Engineer: The target is a peptidyl-prolyl cis-trans isomerase from Prolixibacteraceae: MKKILKGMFVLISAVGFFACSDGIDYEKLRRNELALLDEYIAAKHPGAEETKSGLYYFNEPGTGEGDTIKLGDEVQIYYATWVLKRNEDKELDSVLVDQSSGYLSGHRYEPLEFIAGAGGTIAGLEEGVTYMQPGTKSRLVINSELAYGQSGSGGVGMFQTVLMEVEIYKVIPLEVPEEE

The starting nanobody, numbered sequentially along its chain, is: QVQLVESGGGLVQAGGSLRLSCAASGRTENVKTMGWYRQAPGKQRELVAAISLSDIIEYGDFVKGRFTISRGNAKNTVYLQMNSLSVEDTAVYYCAAFESVTRSGGSRTYGRSLYWGQGTQVTVSS

Predicted starting complex, target first:
């Protein structure tokens, strides 16, 4: 092996370390995320408006039962989560990163459980479920500020918008004491 | 281990206004939602208003338009501005706070702890 090939291998590794520690332009990553989000909304949901927080939600109207989910309710959902990305051709794409067991195959095994408003899930999901009723389904488009932020989590990288499909399985209302 | 202290209750004429305050102290790092409930003699305690850290706000059906919940700058304080009060609003008003309890041995959040203040009396005279 030539010394040049070994030197190039070492340089690639050294550049990788410096780029990870010194070269990350977080502002550019956030701008790129928001540009991609705007393109996605314009293409898939033209004319949609975000909530005050910046959440997009698209409830599927139907046979929902009862009131919308309230703060303090225990909520059980089935879901899938994708990261919004571009493919190799620079076109809009999404990559599955999480789901409740078997969801996309049509199974409804163990649901995800959390308390609405108690910080047990990402902020976009906690808000999104308050617009839903038991037994309904929605799609959420959740920018990183309402999701996994700068740090990311698991298959979600820095400043990445996530797409969620959420099906409300069960709601257990908050019980309050009757005594004075 | 959260303590809630209400203030601002009292006697007011019908049509008048009151502002309630609640301060949370102690181990508040896991308290995400705070709110107000009320209980009149012989009635069930009912939601008046609640607010989450992400500014999701809920009101009881009887309240919309007359009362406003808000959160203080420190996030550990909530206020209830009550306008256009009527004799039907006479009750003890309780501050409440919710926190989530993570289940041991799993990644899922399970259960909830609900903290109550001692309550503050609101009396509306005709």
């Amino acid at each position: 092996m030539k010394k040049i090939l070994k030197g190039m291998f070492v340089l690639i590794s050294a550049v990788g370390f410096f780029a990870c520690s010194d070269g990350i332009d977080y502002e550019k990553l956030r701008r790129n995320e928001l540009a991609l989000l705007d393109e996605y909304i314009a293409a898939k949901h033209p004319g949609a408006e975000e909530t005050k927080s910046g959440l997009y939600y698209f409830n599927e109207p139907g046979t929902g039962e009862g009131d919308t989910i309230k703060l303090g309710d225990e909520v059980q959902i089935y879901y899938a989560t994708w990261v919004l990305k571009r493919n190799e051709d620079k076109e809009l794409d999404s990559v599955l990163v999480d789901q409740s067991s078997g969801y996309l195959s049509g199974h409804r095994y163990e649901p995800l459980e959390f308390i609405a408003g108690a910080g047990g899930t990402i902020a976009g999901l906690e808000e999104g479920v308050t617009y839903m009723q038991p037994g309904t389904k929605s799609r959420l488009v959740i920018n990183s500020e309402l999701a996994y932020g700068q740090s990311g989590s698991g298959g979600v990288g820095m400043f990445q918008t996530v797409l969620m499909e959420v099906e409300i399985y069960k709601v257990i209302p908050l019980e309050v004491p009757e005594e004075e | 281990q959260v303590q809630l202290v209400e203030s601002g209750g009292g006697l007011v004429q019908a049509g008048g206004s009151l502002r309630l305050s609640c301060a949370a102290s102690g181990r508040t790092e896991n308290v995400k939602t705070m709110g107000w409930y009320r209980q009149a003699p012989g009635k069930q305690r009912e939601l008046v208003a609640a607010i989450s850290l992400s500014d999701i706000i809920e009101y009881g059906d009887f309240v919309k338009g007359r009362f406003t919940i808000s959160r203080g700058n420190a996030k550990n304080t909530v206020y209830l501005q009550m306008n256009s009060l009527s004799v039907e609003d006479t009750a003890v008003y309780y501050c409440a706070a919710f926190e989530s309890v993570t289940r041991s041995g799993g990644s899922r959040t399970y259960g909830r702890s609900l903290y109550w203040g001692q309550g503050t009396q609101v009396t509306v005279s005709s």

Analyst: Every effect reported here rests on a model's assessment of the interface, so structures and outcomes alike are computed rather than measured.

Engineer: Rate asparagine in place of the binder's Arg112: helps, hurts, or neutral?

Analyst: Hurts, in the prediction. This CDR3 arginine hydrogen-bonds to the backbone of target Gly72 and Pro173 and rests against Ile115 and Leu174. Asparagine is probably too short to do the same, and the mutant cannot be placed reliably.

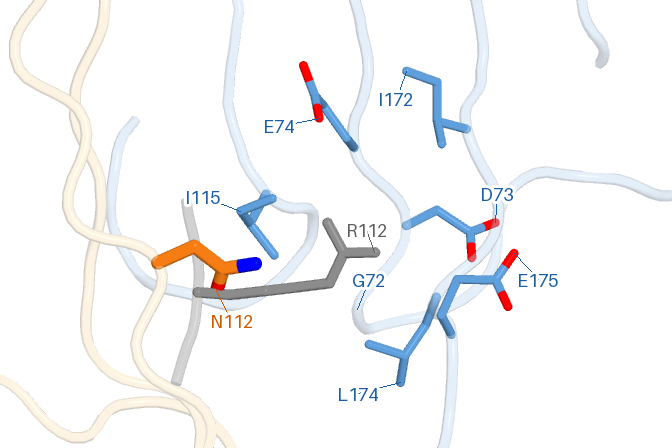
Asparagine (orange) in place of Arg112 (gray), with target residues including Gly72, Ile115 and Leu174 in blue. These views use one predicted model apiece and draw its polar contacts as dashes; a bond that most other predictions lack is treated as absent in the text.

Engineer: True or false: with isoleucine in place of Lys32 and leucine in place of Arg112, the binder no longer binds as well as the baseline.

Analyst: True, it is predicted to bind less well. Lys32 in CDR1 originally meets target Ala118, and leucine cannot supply the arginine's side-chain hydrogen bonds. No dependable complex emerges, and either edit could be responsible.

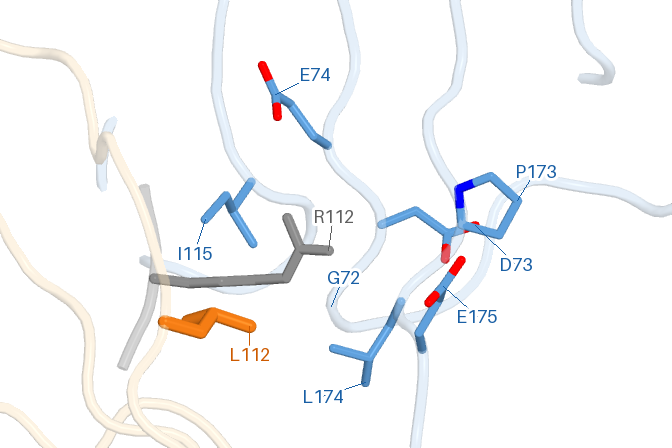
Leucine in place of Arg112, near target Gly72, Ile115 and Pro173.

Engineer: What do leucine in place of Ile56 and aspartate in place of Glu58 do to the strength of the complex?

Analyst: They strengthen it in the model, making this the baseline. Both CDR2 positions keep their target partners: Leu71, Glu126 and Glu127 for position 56, Lys70 and Leu71 for position 58. Binder Tyr37, Arg45 and Ala50 gain contacts, suggesting that the pair lets the nanobody settle more snugly.

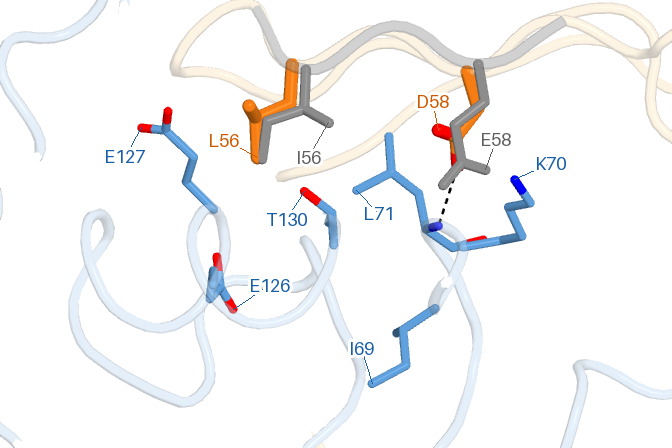
Leucine in place of Ile56 and aspartate in place of Glu58, near target Lys70, Leu71, Glu126 and Glu127.

Engineer: Is binding enhanced by valine in place of Ile51 and tyrosine in place of Leu56?

Analyst: No, predicted binding is greatly diminished. Ile51 in CDR2 only grazes target Leu71, whereas Leu56 sits against it. A bulky ring may not fit there, but the mutant's placement is uncertain and the edits are not separated.

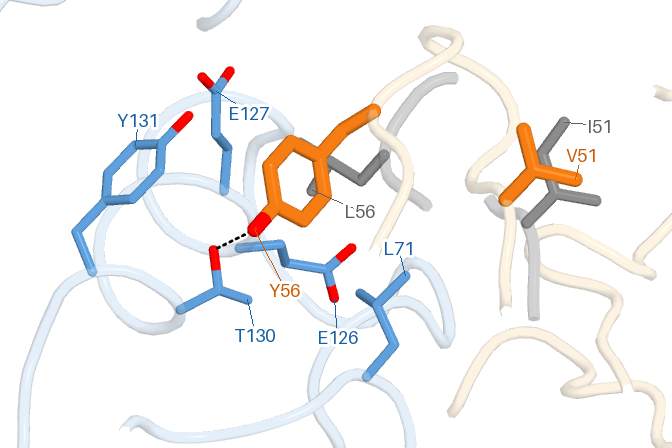
Valine in place of Ile51 and tyrosine in place of Leu56, near target Leu71, Glu126 and Glu127.

Engineer: Rate histidine in place of Leu56: helps, hurts, or neutral?

Analyst: Hurts, according to the model, which finds no convincing arrangement. A flat, polar ring is probably a poor substitute for leucine's branched hydrocarbon against target Leu71.

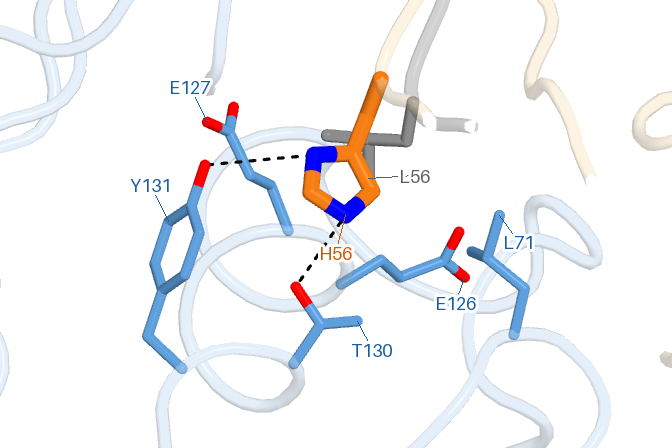
Histidine in place of Leu56, near target Leu71, Glu126 and Glu127.

Engineer: True or false: with glycine in place of Leu56 and methionine in place of Val101, binding falls below the baseline.

Analyst: True, it is predicted to fall far below, with no trustworthy pose. Val101 in CDR3 has no consistent target contact, so losing the leucine side chain is the likelier cause, though methionine may contribute.

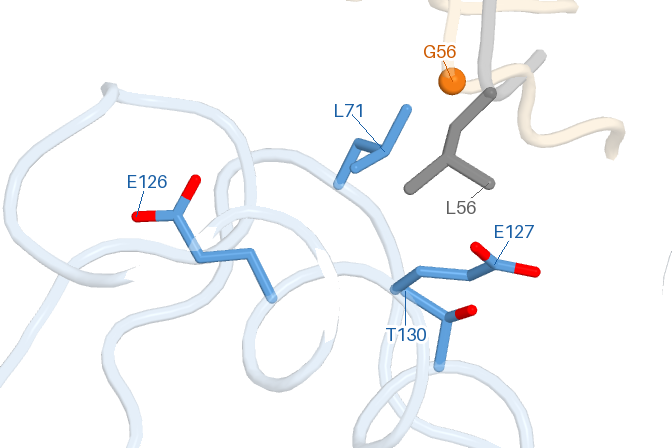
Glycine in place of Leu56, near target Leu71, Glu126 and Glu127.

Engineer: What does isoleucine in place of Thr33 do to the strength of the complex?

Analyst: It greatly strengthens the modelled complex and joins the baseline. This CDR1 threonine touches target Leu71 and hydrogen-bonds to the backbone of Gly117. Isoleucine gives up that bond and nestles against both, so added nonpolar contact seems worth more here. Among other shifts, binder Ser52 now meets target Gly117, and binder Phe98 reaches target Ile115.

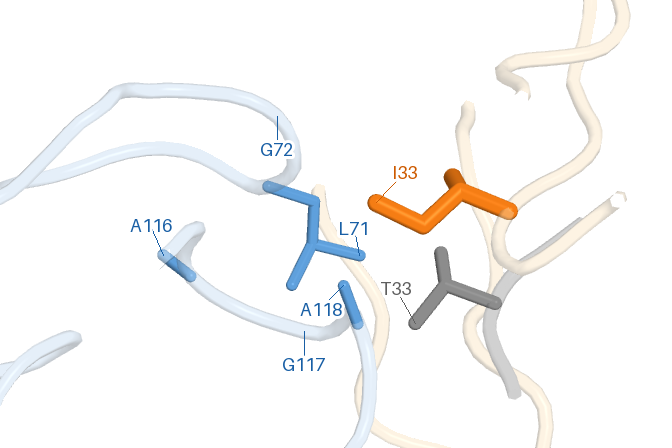
Isoleucine in place of Thr33, near target Leu71 and Gly117.

Engineer: Is binding enhanced by asparagine in place of both Asp58 and Phe98?

Analyst: No, it is essentially unaltered in the prediction, so the baseline stays. Asn58 preserves the hydrogen bond to the backbone of target Leu71, suggesting that the charge is dispensable. In CDR3, Asn98 only brushes target Gly72, Ile115 and Leu174, which phenylalanine covers.

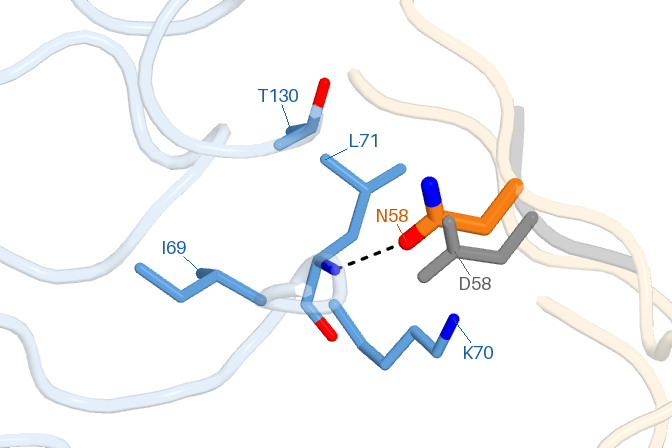
Asparagine in place of Asp58, near target Lys70 and Leu71.

Engineer: Rate tryptophan in place of Ile51: helps, hurts, or neutral?

Analyst: Hurts, as modelled. Either residue only skims target Leu71, and binder Ser54 even gains a hydrogen bond to target Glu126. The contacts do not explain the loss.

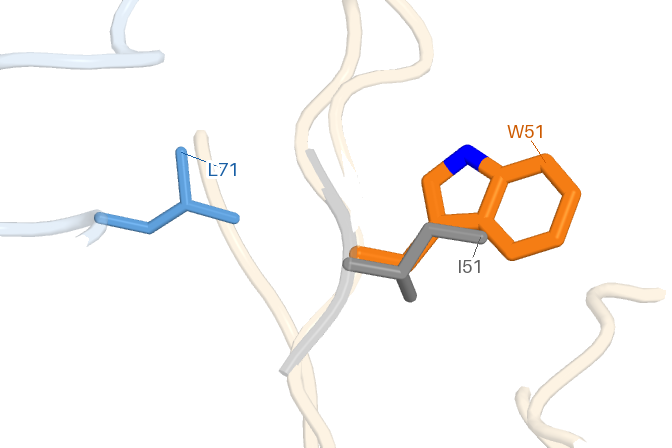
Tryptophan in place of Ile51, near target Leu71.

Engineer: True or false: with histidine in place of Ser54 and tyrosine in place of Asp58, the binder no longer matches the baseline.

Analyst: True, weaker binding is expected. Position 54 in CDR2 trades a faint contact with target Glu126 for one with Gly119. Tyr58 still lies against target Lys70 and Leu71 but loses the backbone hydrogen bond, a plausible cost.

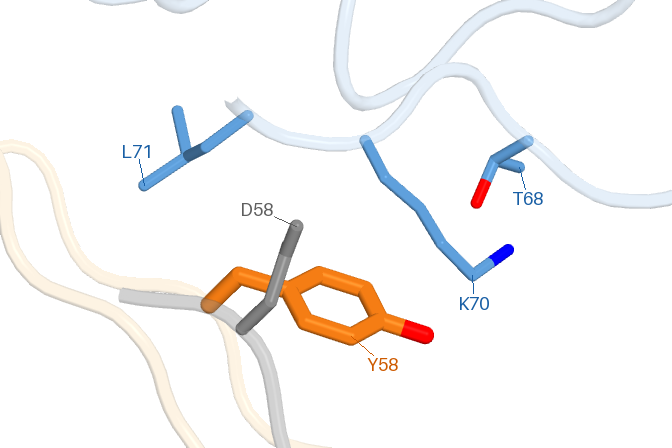
Tyrosine in place of Asp58, near target Lys70 and Leu71.

Engineer: What do arginine in place of Phe98 and glutamate in place of Arg112 do to the complex?

Analyst: They weaken it in the prediction. Arg98 gains a salt bridge to target Glu74 and a hydrogen bond to the backbone of Gly72. That apparently cannot compensate for position 112 losing its hold on target Gly72, Ile115 and Ile172.

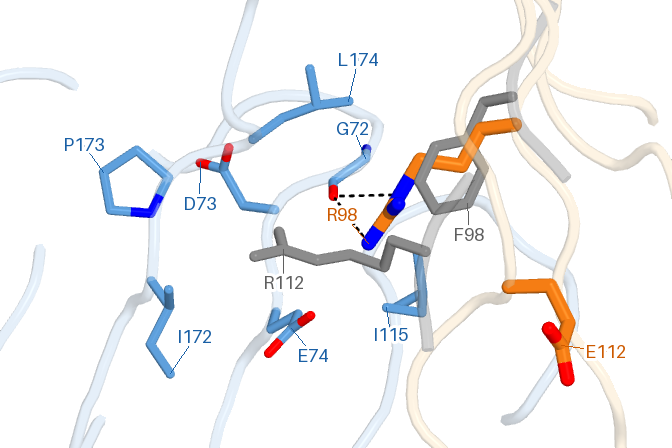
Arginine in place of Phe98 and glutamate in place of Arg112, near target Gly72, Glu74 and Ile172.

Engineer: Is binding enhanced by asparagine in place of Leu56?

Analyst: No, computed binding is diminished. Asparagine keeps contact with target Leu71 but loses Glu126 and Glu127. Although that helix is acidic, it seems to favor a nonpolar neighbor, perhaps because glutamates also offer hydrocarbon stems.

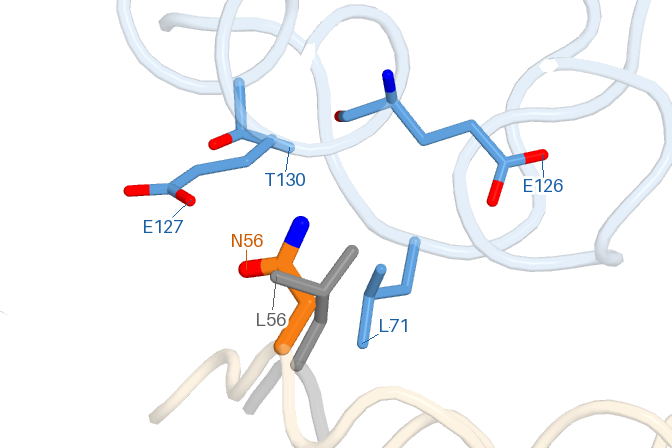
Asparagine in place of Leu56, near target Leu71, Glu126 and Glu127.

Engineer: Rate leucine in place of Ile33 with tyrosine in place of Asp58: helps, hurts, or neutral?

Analyst: Hurts badly, the model says. Leu33 keeps target Leu71 and Gly117 and adds Ala118, while Tyr58 loses both target Lys70 and the hydrogen bond to Leu71. Tyrosine is again a suspect, though leucine's different branching may also matter.

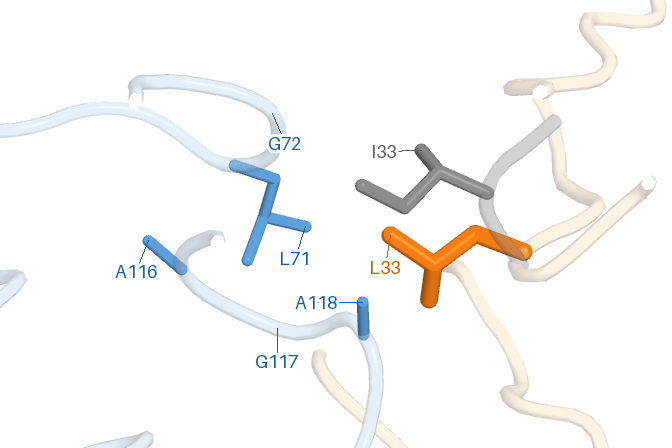
Leucine in place of Ile33, near target Leu71, Gly117 and Ala118.

Engineer: True or false: with glutamate in place of Arg108, the binder no longer binds as well as the baseline.

Analyst: False; it is predicted to bind about as well, and the baseline stands. This CDR3 position loses a salt bridge to target Glu113 and merely grazes Phe114 and Gly120, so that bridge appears to contribute little.

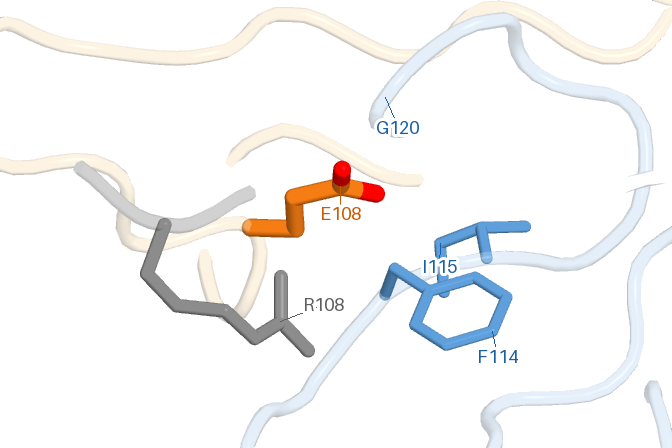
Glutamate in place of Arg108, with the old binder laid onto the new pose, near target Phe114 and Gly120.

Engineer: What do tryptophan in place of Lys32 and tyrosine in place of Ser52 do to the complex?

Analyst: They weaken it severely in the prediction. Lys32 and CDR2's Ser52 lie against the target loop at Ala118 and Gly117, respectively. Large rings may crowd that loop, but there is no reliable structure to confirm it.

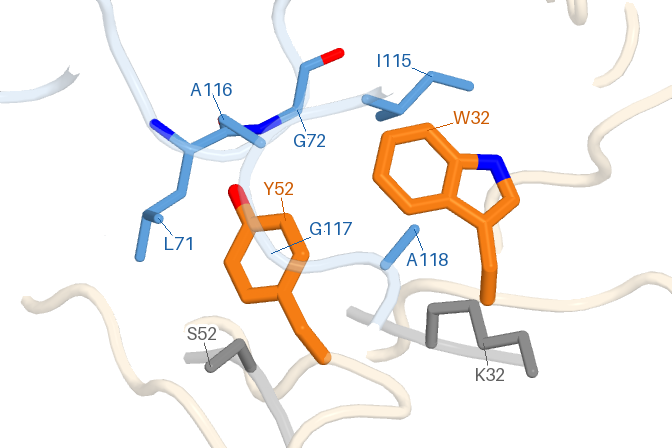
Tryptophan in place of Lys32 and tyrosine in place of Ser52, near target Gly117 and Ala118.

Engineer: Is binding enhanced by leucine in place of Phe98 and isoleucine in place of Gly111?

Analyst: Yes, predicted binding is enhanced, and both edits enter the baseline. Leu98 keeps target Gly72 and Leu174 while releasing Ile115, and binder Arg112 gains contact with target Leu174. Position 111 has no persistent contact before or after, but isoleucine might stiffen CDR3, so neither edit gets sole credit.

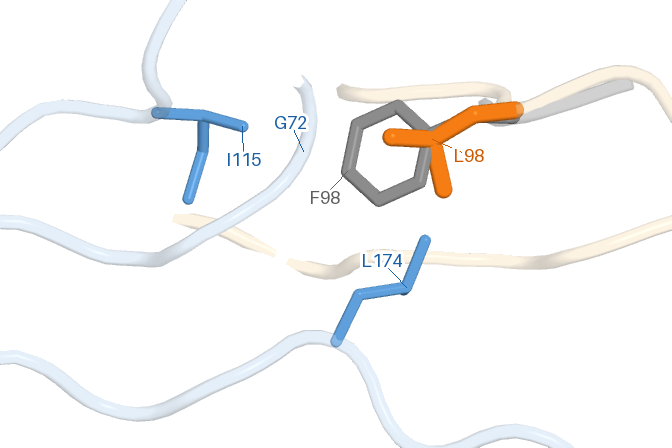
Leucine in place of Phe98, near target Gly72, Ile115 and Leu174.

Engineer: Rate valine in place of Ser100 with aspartate in place of Leu114: helps, hurts, or neutral?

Analyst: Neutral, as computed, so neither CDR3 edit is kept. Valine firms up serine's faint contacts with target Ile115 and Ala118, while aspartate gives up leucine's contact with target Leu174. A gain and a loss may cancel.

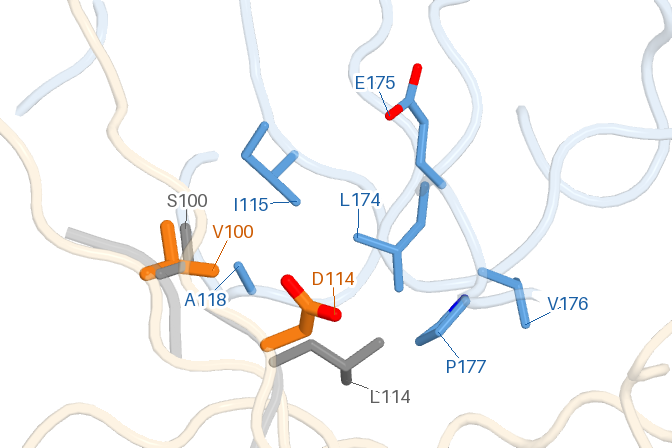
Valine in place of Ser100 and aspartate in place of Leu114, near target Ile115, Ala118 and Leu174.

Engineer: True or false: with tyrosine in place of both Ile57 and Leu98, binding falls below the baseline.

Analyst: True, in the model. Position 57 in CDR2 stays marginal, and Tyr98 retains target Gly72 and Leu174. Binder Ile111 gains contacts, but binder Tyr110 loses target Phe114 and Ile115, and binder Arg112 loses its bond to target Gly72. The larger ring may be displacing its CDR3 neighbors.

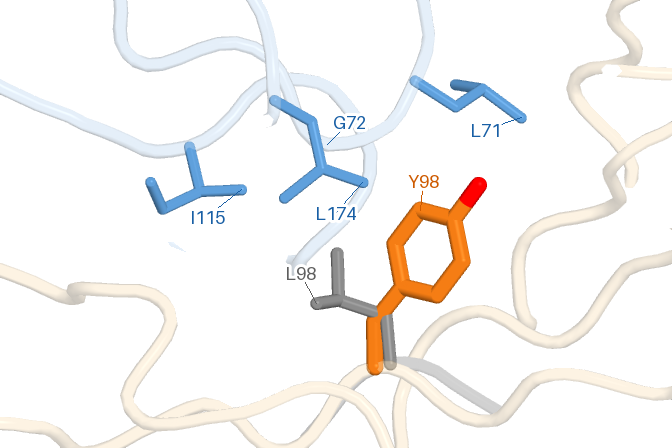
Tyrosine in place of Leu98, near target Gly72, Ile115 and Leu174.

Engineer: Which design is best overall?

Analyst: The one carrying Ile33, Leu56, Asp58, Leu98 and Ile111. Its interface is confidently modelled, and it is predicted to bind far better than the start: QVQLVESGGGLVQAGGSLRLSCAASGRTENVKIMGWYRQAPGKQRELVAAISLSDLIDYGDFVKGRFTISRGNAKNTVYLQMNSLSVEDTAVYYCAALESVTRSGGSRTYIRSLYWGQGTQVTVSS

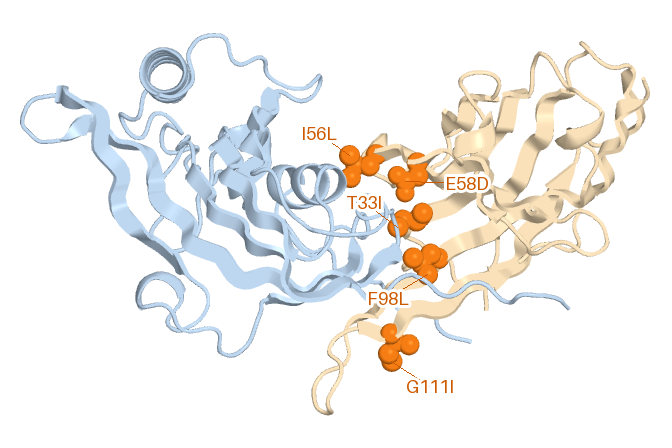
The whole final complex, with the target pale blue, the binder pale orange and the side chains that differ from the start as orange spheres.

Engineer: What does this target want from a binder?

Analyst: The predictions favor medium-sized aliphatic side chains around target Leu71: isoleucine at binder position 33, the clearest single gain, and leucine at 56, which also reaches the target helix. Binder position 58 suits a short polar residue that hydrogen-bonds to the target backbone.

In CDR3, they favor Arg112 for its backbone hydrogen bonds, and Leu98 paired with Ile111. Binder Tyr110 and Leu114 cover target Phe114, Ile115 and Leu174, while framework Tyr37, Arg45 and Trp116 meet target Val176. The charge at binder position 108 seems to matter little.

They argue against replacing binder Arg112, putting polar residues at 56, or putting tryptophan at 51. Tryptophan at 32, glycine at 56 and tyrosine at 52, 56, 58 or 98 also look unfavorable, though that evidence comes only from paired edits.